# Designing a minibinder for a SpoU-type methyltransferase

The target is tRNA/rRNA methyltransferase SpoU type domain-containing protein.

Target sequence: MDAYRWWRTEAIIADIDTRRHALHIAIENFENDSNIGTVVRTANAFAVDTVHIVGRKRWNRRGAMVTDRYQHLEHHPDTGSVMAYAAAHDLTVVAVDNTPGSVPLETAELPERCLLLFGQEGPGVTAEAQAGASMTVSIAQFGSTRSINAGVAAGIAMHAWIRQHADLENAW

Starting binder: SIPEMIRELEAMLRTAEQYSSEEAALLARIIRAILRKARKAKGTRPEVWTIRKQTRQARKLLIGLVKMENQ

Backbone model:
Amino acid sequence: MDAYRWWRTEAIIADIDTRRHALHIAIENFENDSNIGTVVRTANAFAVDTVHIVGRKRWNRRGAMVTDRYQHLEHHPDTGSVMAYAAAHDLTVVAVDNTPGSVPLETAELPERCLLLFGQEGPGVTAEAQAGASMTVSIAQFGSTRSINAGVAAGIAMHAWIRQHADLENAW
Amino acid sequence: SIPEMIRELEAMLRTAEQYSSEEAALLARIIRAILRKARKAKGTRPEVWTIRKQTRQARKLLIGLVKMENQ
Repeated sequence: MDAYRWWRTEAIIADIDTRRHALHIAIENFENDSNIGTVVRTANAFAVDTVHIVGRKRWNRRGAMVTDRYQHLEHHPDTGSVMAYAAAHDLTVVAVDNTPGSVPLETAELPERCLLLFGQEGPGVTAEAQAGASMTVSIAQFGSTRSINAGVAAGIAMHAWIRQHADLENAW
Repeated sequence: SIPEMIRELEAMLRTAEQYSSEEAALLARIIRAILRKARKAKGTRPEVWTIRKQTRQARKLLIGLVKMENQ
């Protein structure tokens, strides 16, 4: 990449950084899962500070539609690493899952400095991650199925945070 | 400190404004956005950290811009 292209990429990231939200997201990646790219794409659209991938380092980047170039990404080998990151950065960890003891996302007050944590389809959020989270929120469901696509769930939860905390004057 | 970073950002803005390129205009816009945040800041630890990081990033971009403009 020539000097002008590299400079422009860094400048675009710096420009986005001036309006990034205090919102972080984490996605568990202990099995192969194609939803991560879609979540990264959505996170970039909402100017999420950082997307944290927990478990395996490799994931399918096709669904990100090149937005992974501009979205800050962090890799964590295990749950302990991402929990330590959250503590070091004053982030309150909120797990998103339909488990006993969860509170409805629709009425929950989300922390402003927040890390939303999502599990994979099938197993959901690991027990270790739920135990480490400050709270678990669930997306209300009224149909015959008890799970929503993980990428869709991430988008819903990110938007719930946007509704409560984002300054819409900074939107484009 | 936030006041020191404001003074540095103001100096960097003056330097970027000496150039008329699209790149210089973009960097000037970035610096102005950081200045707005710094001037509003209450000085919390996350605010200071964020502004320091963004100031450092803008400085790196300015150094690169000046090199490119003087070629």

All structures and outcomes here are computational predictions, not measurements.

## Glu23→Asp

Glu23→Asp, in the binder's second helix, leaves it an equally good binder by prediction. The shorter acid still rests against target Tyr4 and Trp7 and keeps the salt bridge to Arg8, while adding a hydrogen bond to Tyr4. Elsewhere, binder Arg45 pairs with target Asp90, and binder Leu26 eases off target Ala11. These shifts seem to balance, and the starting sequence remains the working design.

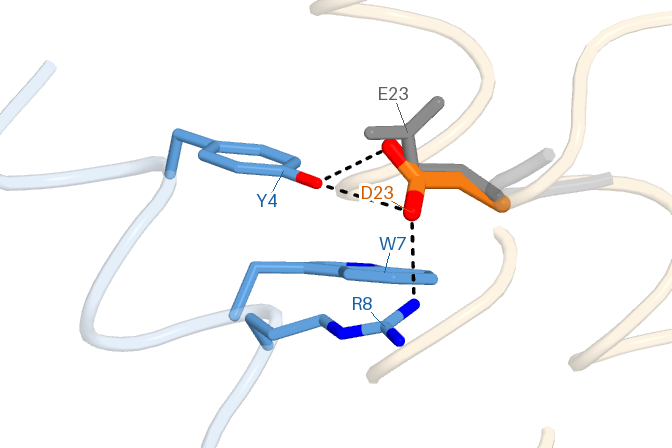
Glu23→Asp near target Tyr4, Trp7 and Arg8, with the old side chain in gray, the new one in orange and target residues in blue. Throughout, dashed lines are the polar contacts of just the one model drawn; some don't hold up in repeat predictions, and the text doesn't count them.

## Ile34→Val and Gly64→Glu

Ile34→Val in the second helix and Gly64→Glu in the third are flagged together as a possible wash for predicted affinity. Before and after, position 34 only grazes target Thr18, and position 64 only grazes target Trp7. Binder Gln57 gains a hydrogen bond to target Asp17, without evident benefit. Neither substitution is kept.

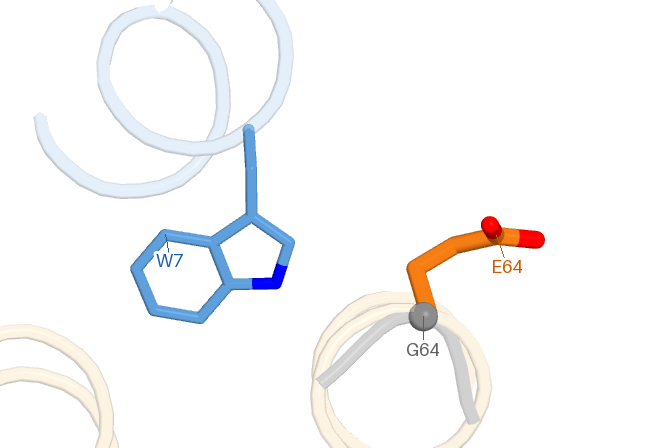
Gly64→Glu beside target Trp7.

## Glu23→Asp and Gln54→Leu

With Glu23→Asp and Gln54→Leu, the mutant's predicted engagement with the target likely intensifies. In the third helix, Gln54 offers a hydrogen bond to the backbone of target Asp17. Leucine gives that up and instead lies against Asp17 and Thr18. Binder Asp23 retains the glutamate's contacts, Gln57 gains a hydrogen bond to target Asp17, and binder Leu26 draws back from target Ala11.

Since Glu23→Asp alone changes little, leucine is the probable source of the gain. Even polar residues have carbon surfaces that a nonpolar side chain can cover. Both substitutions enter the working design.

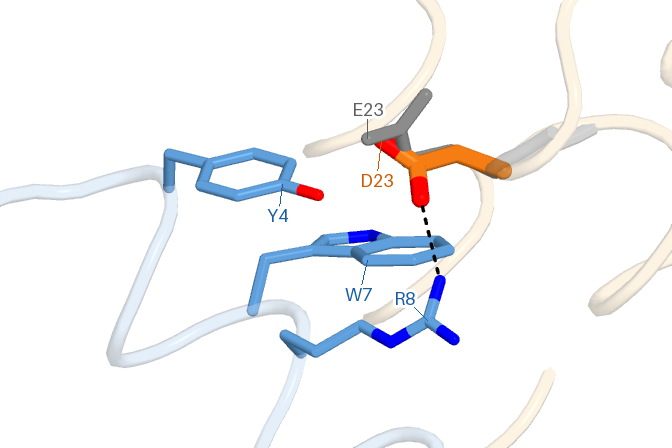
Glu23→Asp with target Tyr4, Trp7 and Arg8.

## Asp23→Val and Gln57→Arg

What Asp23→Val and Gln57→Arg produce is weaker predicted binding. Valine stays against target Tyr4 and Trp7 but cannot form the salt bridge to Arg8. In the third helix, Arg57 forms a salt bridge with target Asp17, replacing glutamine's hydrogen bond to that residue and its contact with target Ala14. Binder Leu26 returns to target Ala11.

The new charge pair may not repay the loss of glutamine's close fit, though this mutant cannot separate the two substitutions. Both are dropped.

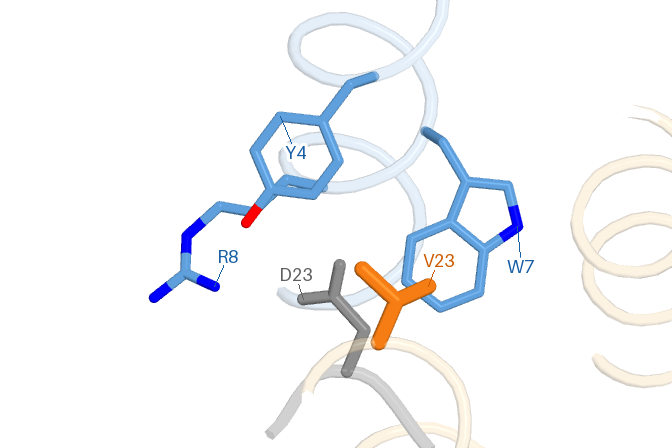
Asp23→Val with target Tyr4, Trp7 and Arg8.

## Lys53→Arg

Lys53→Arg leaves the binder's expected affinity about where it is. From the third helix, lysine skims target Asp17 and His72, whereas arginine skims target Asp49. A positive charge should suit these acidic neighbors, but neither side chain engages them firmly in this design. Lysine stays.

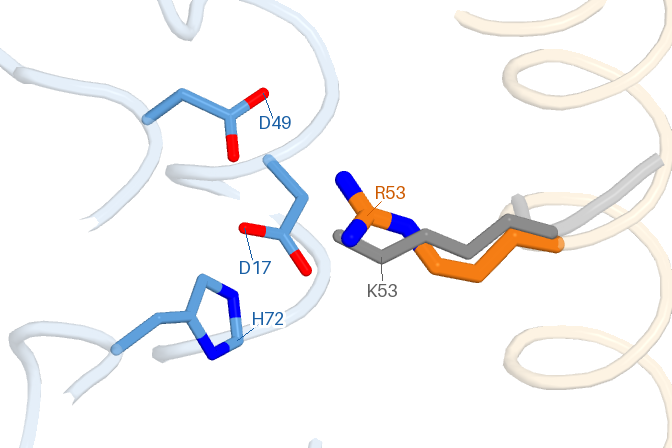
Lys53→Arg near target Asp17, Asp49 and His72.

## Leu61→Gln

The prediction flags Leu61→Gln, in the third helix, as a possible affinity loss. Glutamine keeps leucine's contacts with target Trp7, Glu10 and Ala11, along with the backbone hydrogen bond to Trp7. Binder Lys60 gains a salt bridge to target Glu10, but binder Gln57 loses its hold on target Ala14 and Asp17.

A polar amide may be a poor match for tryptophan and alanine, since it must shed water to sit against them. The disturbance one turn away at Gln57 could also contribute. The working design retains Leu61.

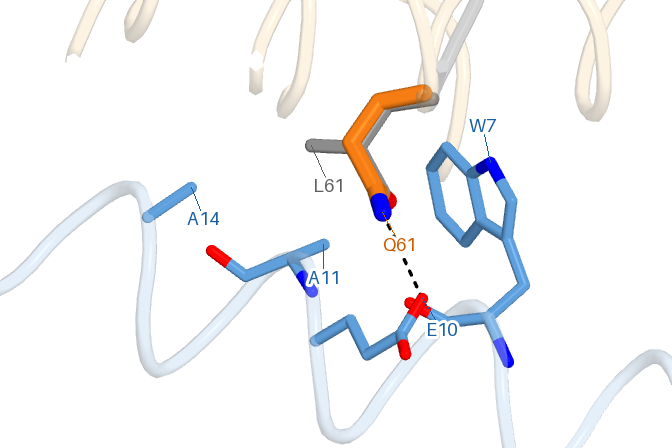
Leu61→Gln among target Trp7, Glu10, Ala11 and Ala14.

## Leu26→Glu

The Leu26→Glu mutant's modelled engagement likely remains steady. This second-helix leucine makes only glancing contact with target Arg8 and Ala11. Glutamate just brushes Ala11 and forms no salt bridge with Arg8, so there appears to be little lost or gained. The substitution is set aside.

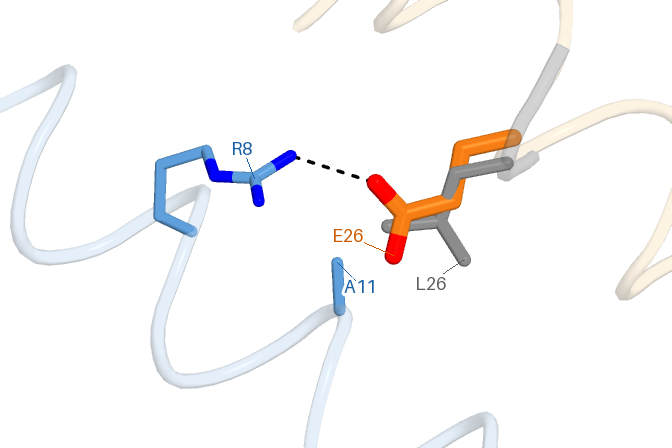
Leu26→Glu near target Arg8 and Ala11.

## Asp23→Tyr

What Asp23→Tyr produces is essentially unaltered binding in the prediction. Tyrosine sits against target Tyr4 and Trp7 without the salt bridge to Arg8, and binder Leu26 regains contact with target Ala11.

That salt bridge therefore looks dispensable. Valine shows the same contact changes, which makes Gln57→Arg the likelier culprit in the earlier pair. Asp23 remains in place.

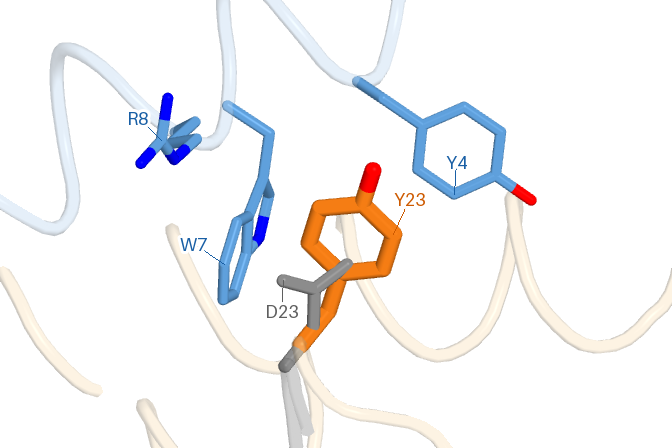
Asp23→Tyr with target Tyr4, Trp7 and Arg8.

## Met68→Ser

Met68→Ser, near the end of the third helix, leaves a binder predicted to be just as good. Methionine spans target Tyr4 and Trp7, while the small serine reaches only Tyr4. Binder Asp23 also slips off target Tyr4, and binder Arg45 gains a salt bridge to target Asp90. The lost contacts are apparently minor or compensated. Methionine is retained.

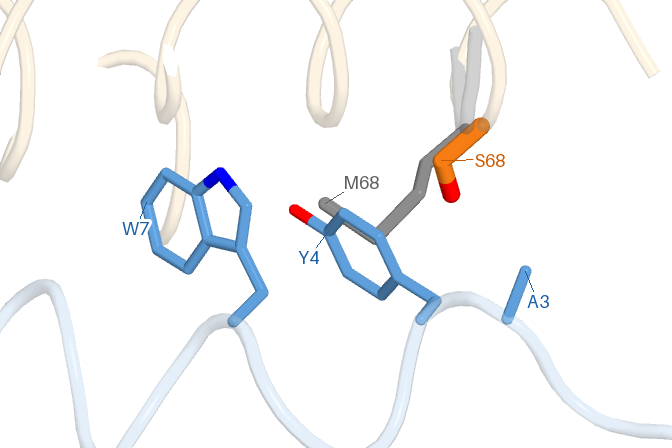
Met68→Ser near target Ala3, Tyr4 and Trp7.

## Ile34→Ala

Ile34→Ala is flagged as a possible gain in predicted affinity. Isoleucine only skims target Thr18, and alanine has no lasting contact with the target at all. The new interactions come from the neighboring helix, where binder Lys53 forms a salt bridge with target Asp17 and a hydrogen bond with target His72.

Removing bulk may let the helices settle more favorably against the target, in a way the smaller trim to valine apparently does not. Ala34 joins the working design.

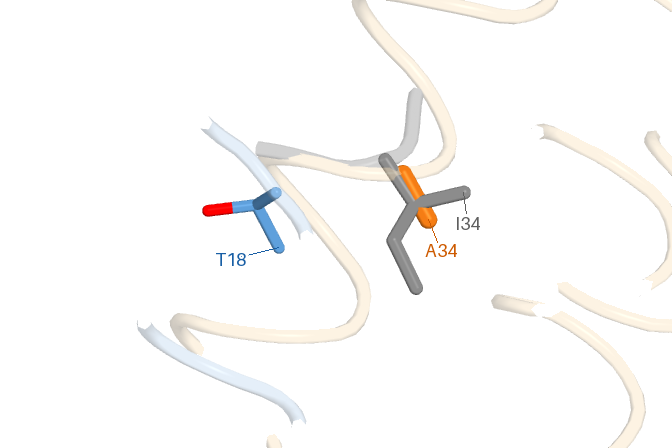
Ile34→Ala beside target Thr18.

## Ile30→Leu and Leu54→Lys

With Ile30→Leu and Leu54→Lys, predicted engagement likely fades sharply. In the working design, Ile30 on the second helix nestles against target Ala11, Ala14 and Asp15, while binder Leu54 covers target Asp17 and Thr18.

The mutant cannot be placed reliably on the target, so there are no new contacts to interpret. Altered branching at 30 or a charge at 54 could each spoil a close fit. Neither is carried forward.

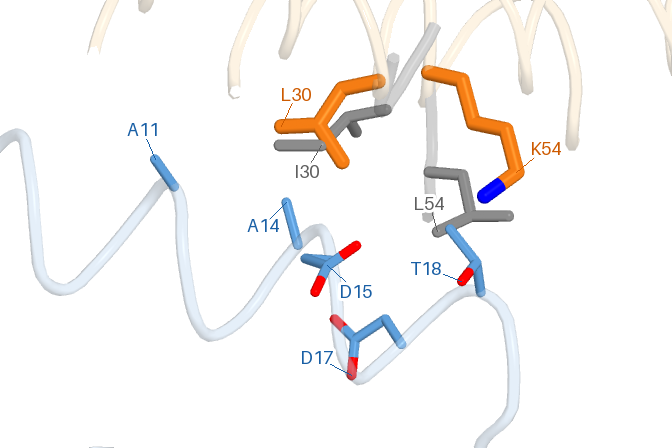
Ile30→Leu and Leu54→Lys with target Ala11, Ala14, Asp15, Asp17 and Thr18.

## Arg56→Lys

What Arg56→Lys yields is much the same computed binding. Neither residue maintains contact with the target from this third-helix position, and the positive charge is preserved, so the interface has little reason to respond. The working design keeps arginine.

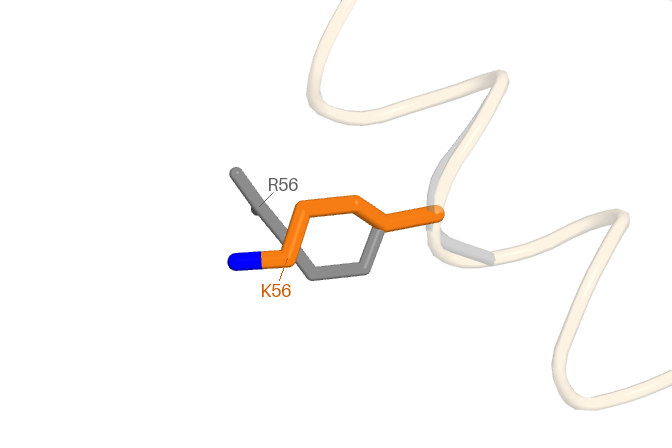
Arg56→Lys, with no target residue near enough to draw.

## Lys53→Arg alongside Ala34

Lys53→Arg, made in the design that now carries Ala34, leaves it a stronger binder by prediction. Arginine preserves lysine's salt bridge to target Asp17 and adds one to Asp49. It also lies against target Asp17 and His72, although the hydrogen bond to His72 goes. Binder Lys37 gains a hydrogen bond to the backbone of target Thr18.

Arginine's broad guanidinium group can bridge neighboring acids, which seems to outweigh the nearby positive charge of target Arg20. The same substitution is neutral alongside Ile34, suggesting that Ala34 helps position 53 reach its partners. Arg53 is adopted.

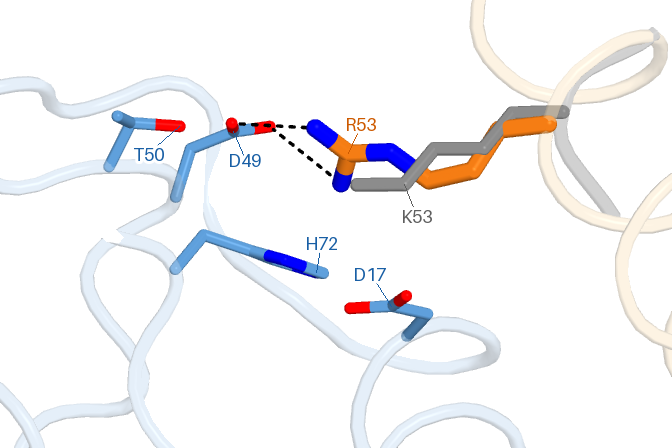
Lys53→Arg among target Asp17, Asp49, Thr50 and His72.

## Trp49→Lys and Leu54→Thr

Trp49→Lys with Leu54→Thr is flagged as a possible large loss of predicted affinity. On the third helix, Trp49 lays its ring against target His89 and Asp90, whereas lysine offers only a hydrogen bond to His89. Threonine at 54 loses leucine's contacts with target Asp17 and Thr18. Binder Arg53 also fits less closely against target Asp17, and binder Asp23 loses a hydrogen bond to target Tyr4.

Stripping away nonpolar surface plausibly explains the drop, though each substitution's share is unknown. Both are discarded.

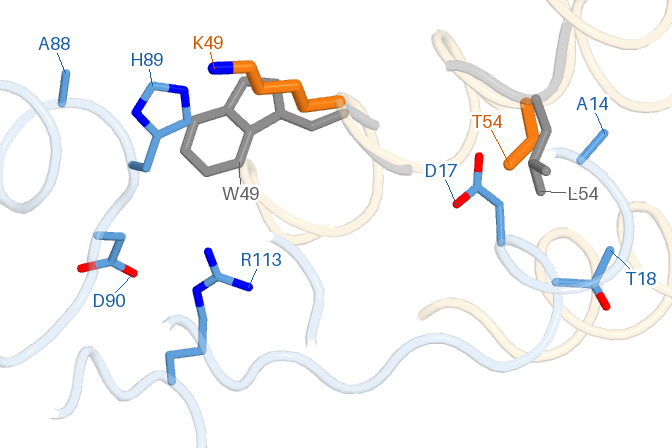
Trp49→Lys and Leu54→Thr with target residues including Asp17, Thr18, His89 and Asp90.

## Ile30→Asn and Arg53→Tyr

For the mutant with Ile30→Asn and Arg53→Tyr, computed engagement likely falls steeply. No trustworthy bound arrangement emerges, so any explanation rests on the old contacts. Asparagine puts a polar group where isoleucine meets target Ala11 and Ala14, and tyrosine lacks the charge that pairs with target Asp17 and Asp49. Either could be damaging, and the working design takes neither.

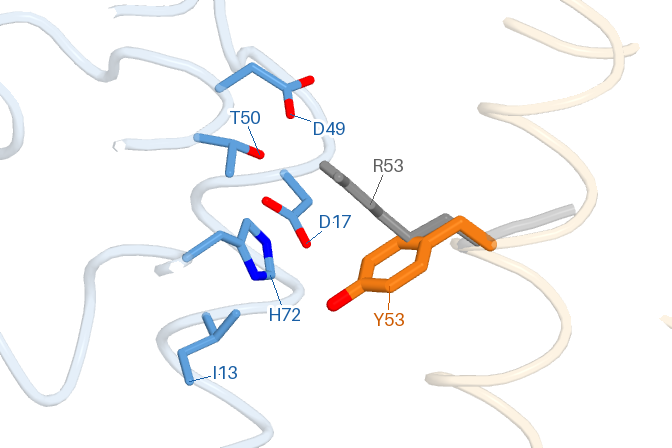
Arg53→Tyr, overlaid on the earlier design's pose, with target Ile13, Asp17, Asp49, Thr50 and His72.

## Gly64→Glu

What Gly64→Glu produces on its own is effectively unchanged predicted binding. Glycine hardly reaches target Trp7, while glutamate leans on target Trp6. Binder Leu27 gains contact with target Trp7, but binder Asp23 loses both its hydrogen bond and its close fit with target Tyr4. It looks like an even trade, and glycine stays.

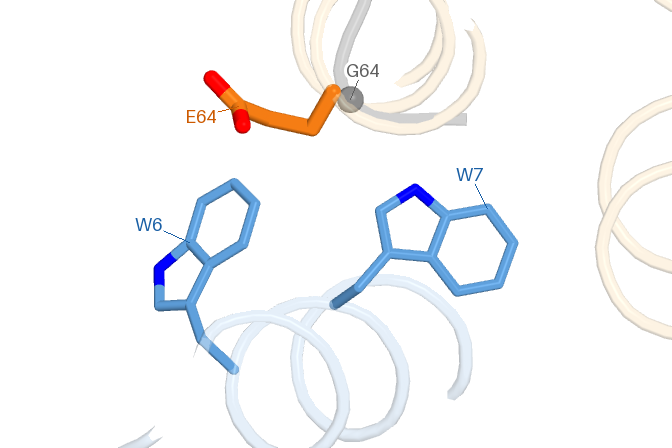
Gly64→Glu near target Trp6 and Trp7.

## Met68→Trp

Met68→Trp leaves the binder about equally good in predicted affinity. Tryptophan keeps methionine's contacts with target Tyr4 and Trp7 and extends to Ala3. With both serine and tryptophan tolerated, side-chain size seems to matter little at this end of the helix. Met68 is kept.

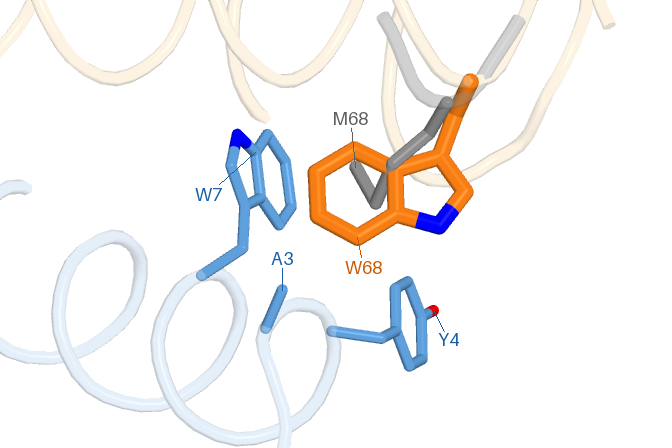
Met68→Trp with target Ala3, Tyr4 and Trp7.

## Ile30→Gly

The prediction flags Ile30→Gly as a possible severe affinity loss. Isoleucine's contacts with target Ala11, Ala14 and Asp15 vanish, leaving only a faint touch on Thr18. Binder Lys37 also loses its hydrogen bond to the backbone of target Thr18.

Glycine probably leaves a hollow over the target's alanines, and its flexibility may loosen the binder's helix. Here a change at position 30 alone is enough for a large predicted drop. Isoleucine stays.

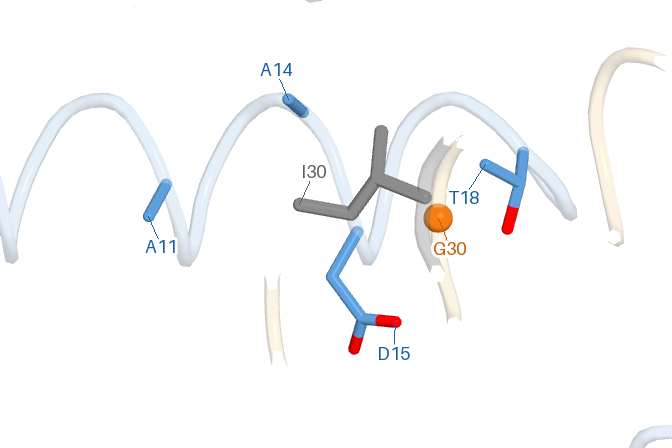
Ile30→Gly with target Ala11, Ala14, Asp15 and Thr18.

## The resulting design

The best design overall carries Glu23→Asp, Ile34→Ala, Lys53→Arg and Gln54→Leu. It is predicted to bind far better than the starting sequence, and its interface is modelled with confidence.

Final binder: SIPEMIRELEAMLRTAEQYSSEDAALLARIIRAALRKARKAKGTRPEVWTIRRLTRQARKLLIGLVKMENQ

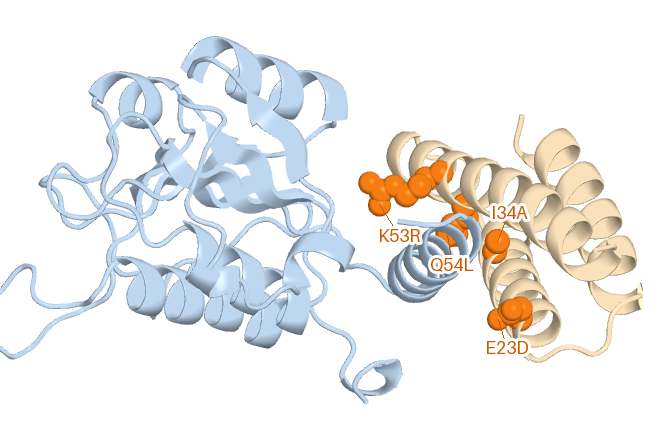
The whole final complex, with the target in pale blue, the binder in pale orange and the side chains that differ from the start as orange spheres.

## What this target wants from a binder

The predictions favor nonpolar side chains along the target's helical stretch from Trp7 to Thr18. Binder Ile30 covers target Ala11 and Ala14, binder Leu61 meets target Trp7, Glu10 and Ala11, and binder Leu54 covers target Asp17 and Thr18. Glycine at 30 and glutamine at 61 each weaken predicted binding on their own. Lysine or threonine at 54, and loss of the Trp49 ring beside target His89, also look worth avoiding, though that evidence comes from double mutants.

Around this core, the predictions favor well-placed polar groups. The clearest is arginine at binder position 53, bridging target Asp17 and Asp49, which helps once a small alanine occupies binder position 34. Binder Gln57, against target Ala14 and Asp17, seems worth preserving. Binder Arg29 and Arg45 pair with target Asp15 and Asp90 respectively, but no mutant tests them.

Binder positions 23, 26, 56, 64 and 68 appear more forgiving, and an extra contact there brings no evident gain. The predicted advantage lies in keeping the nonpolar core covered and placing a positive charge within reach of the target's aspartates.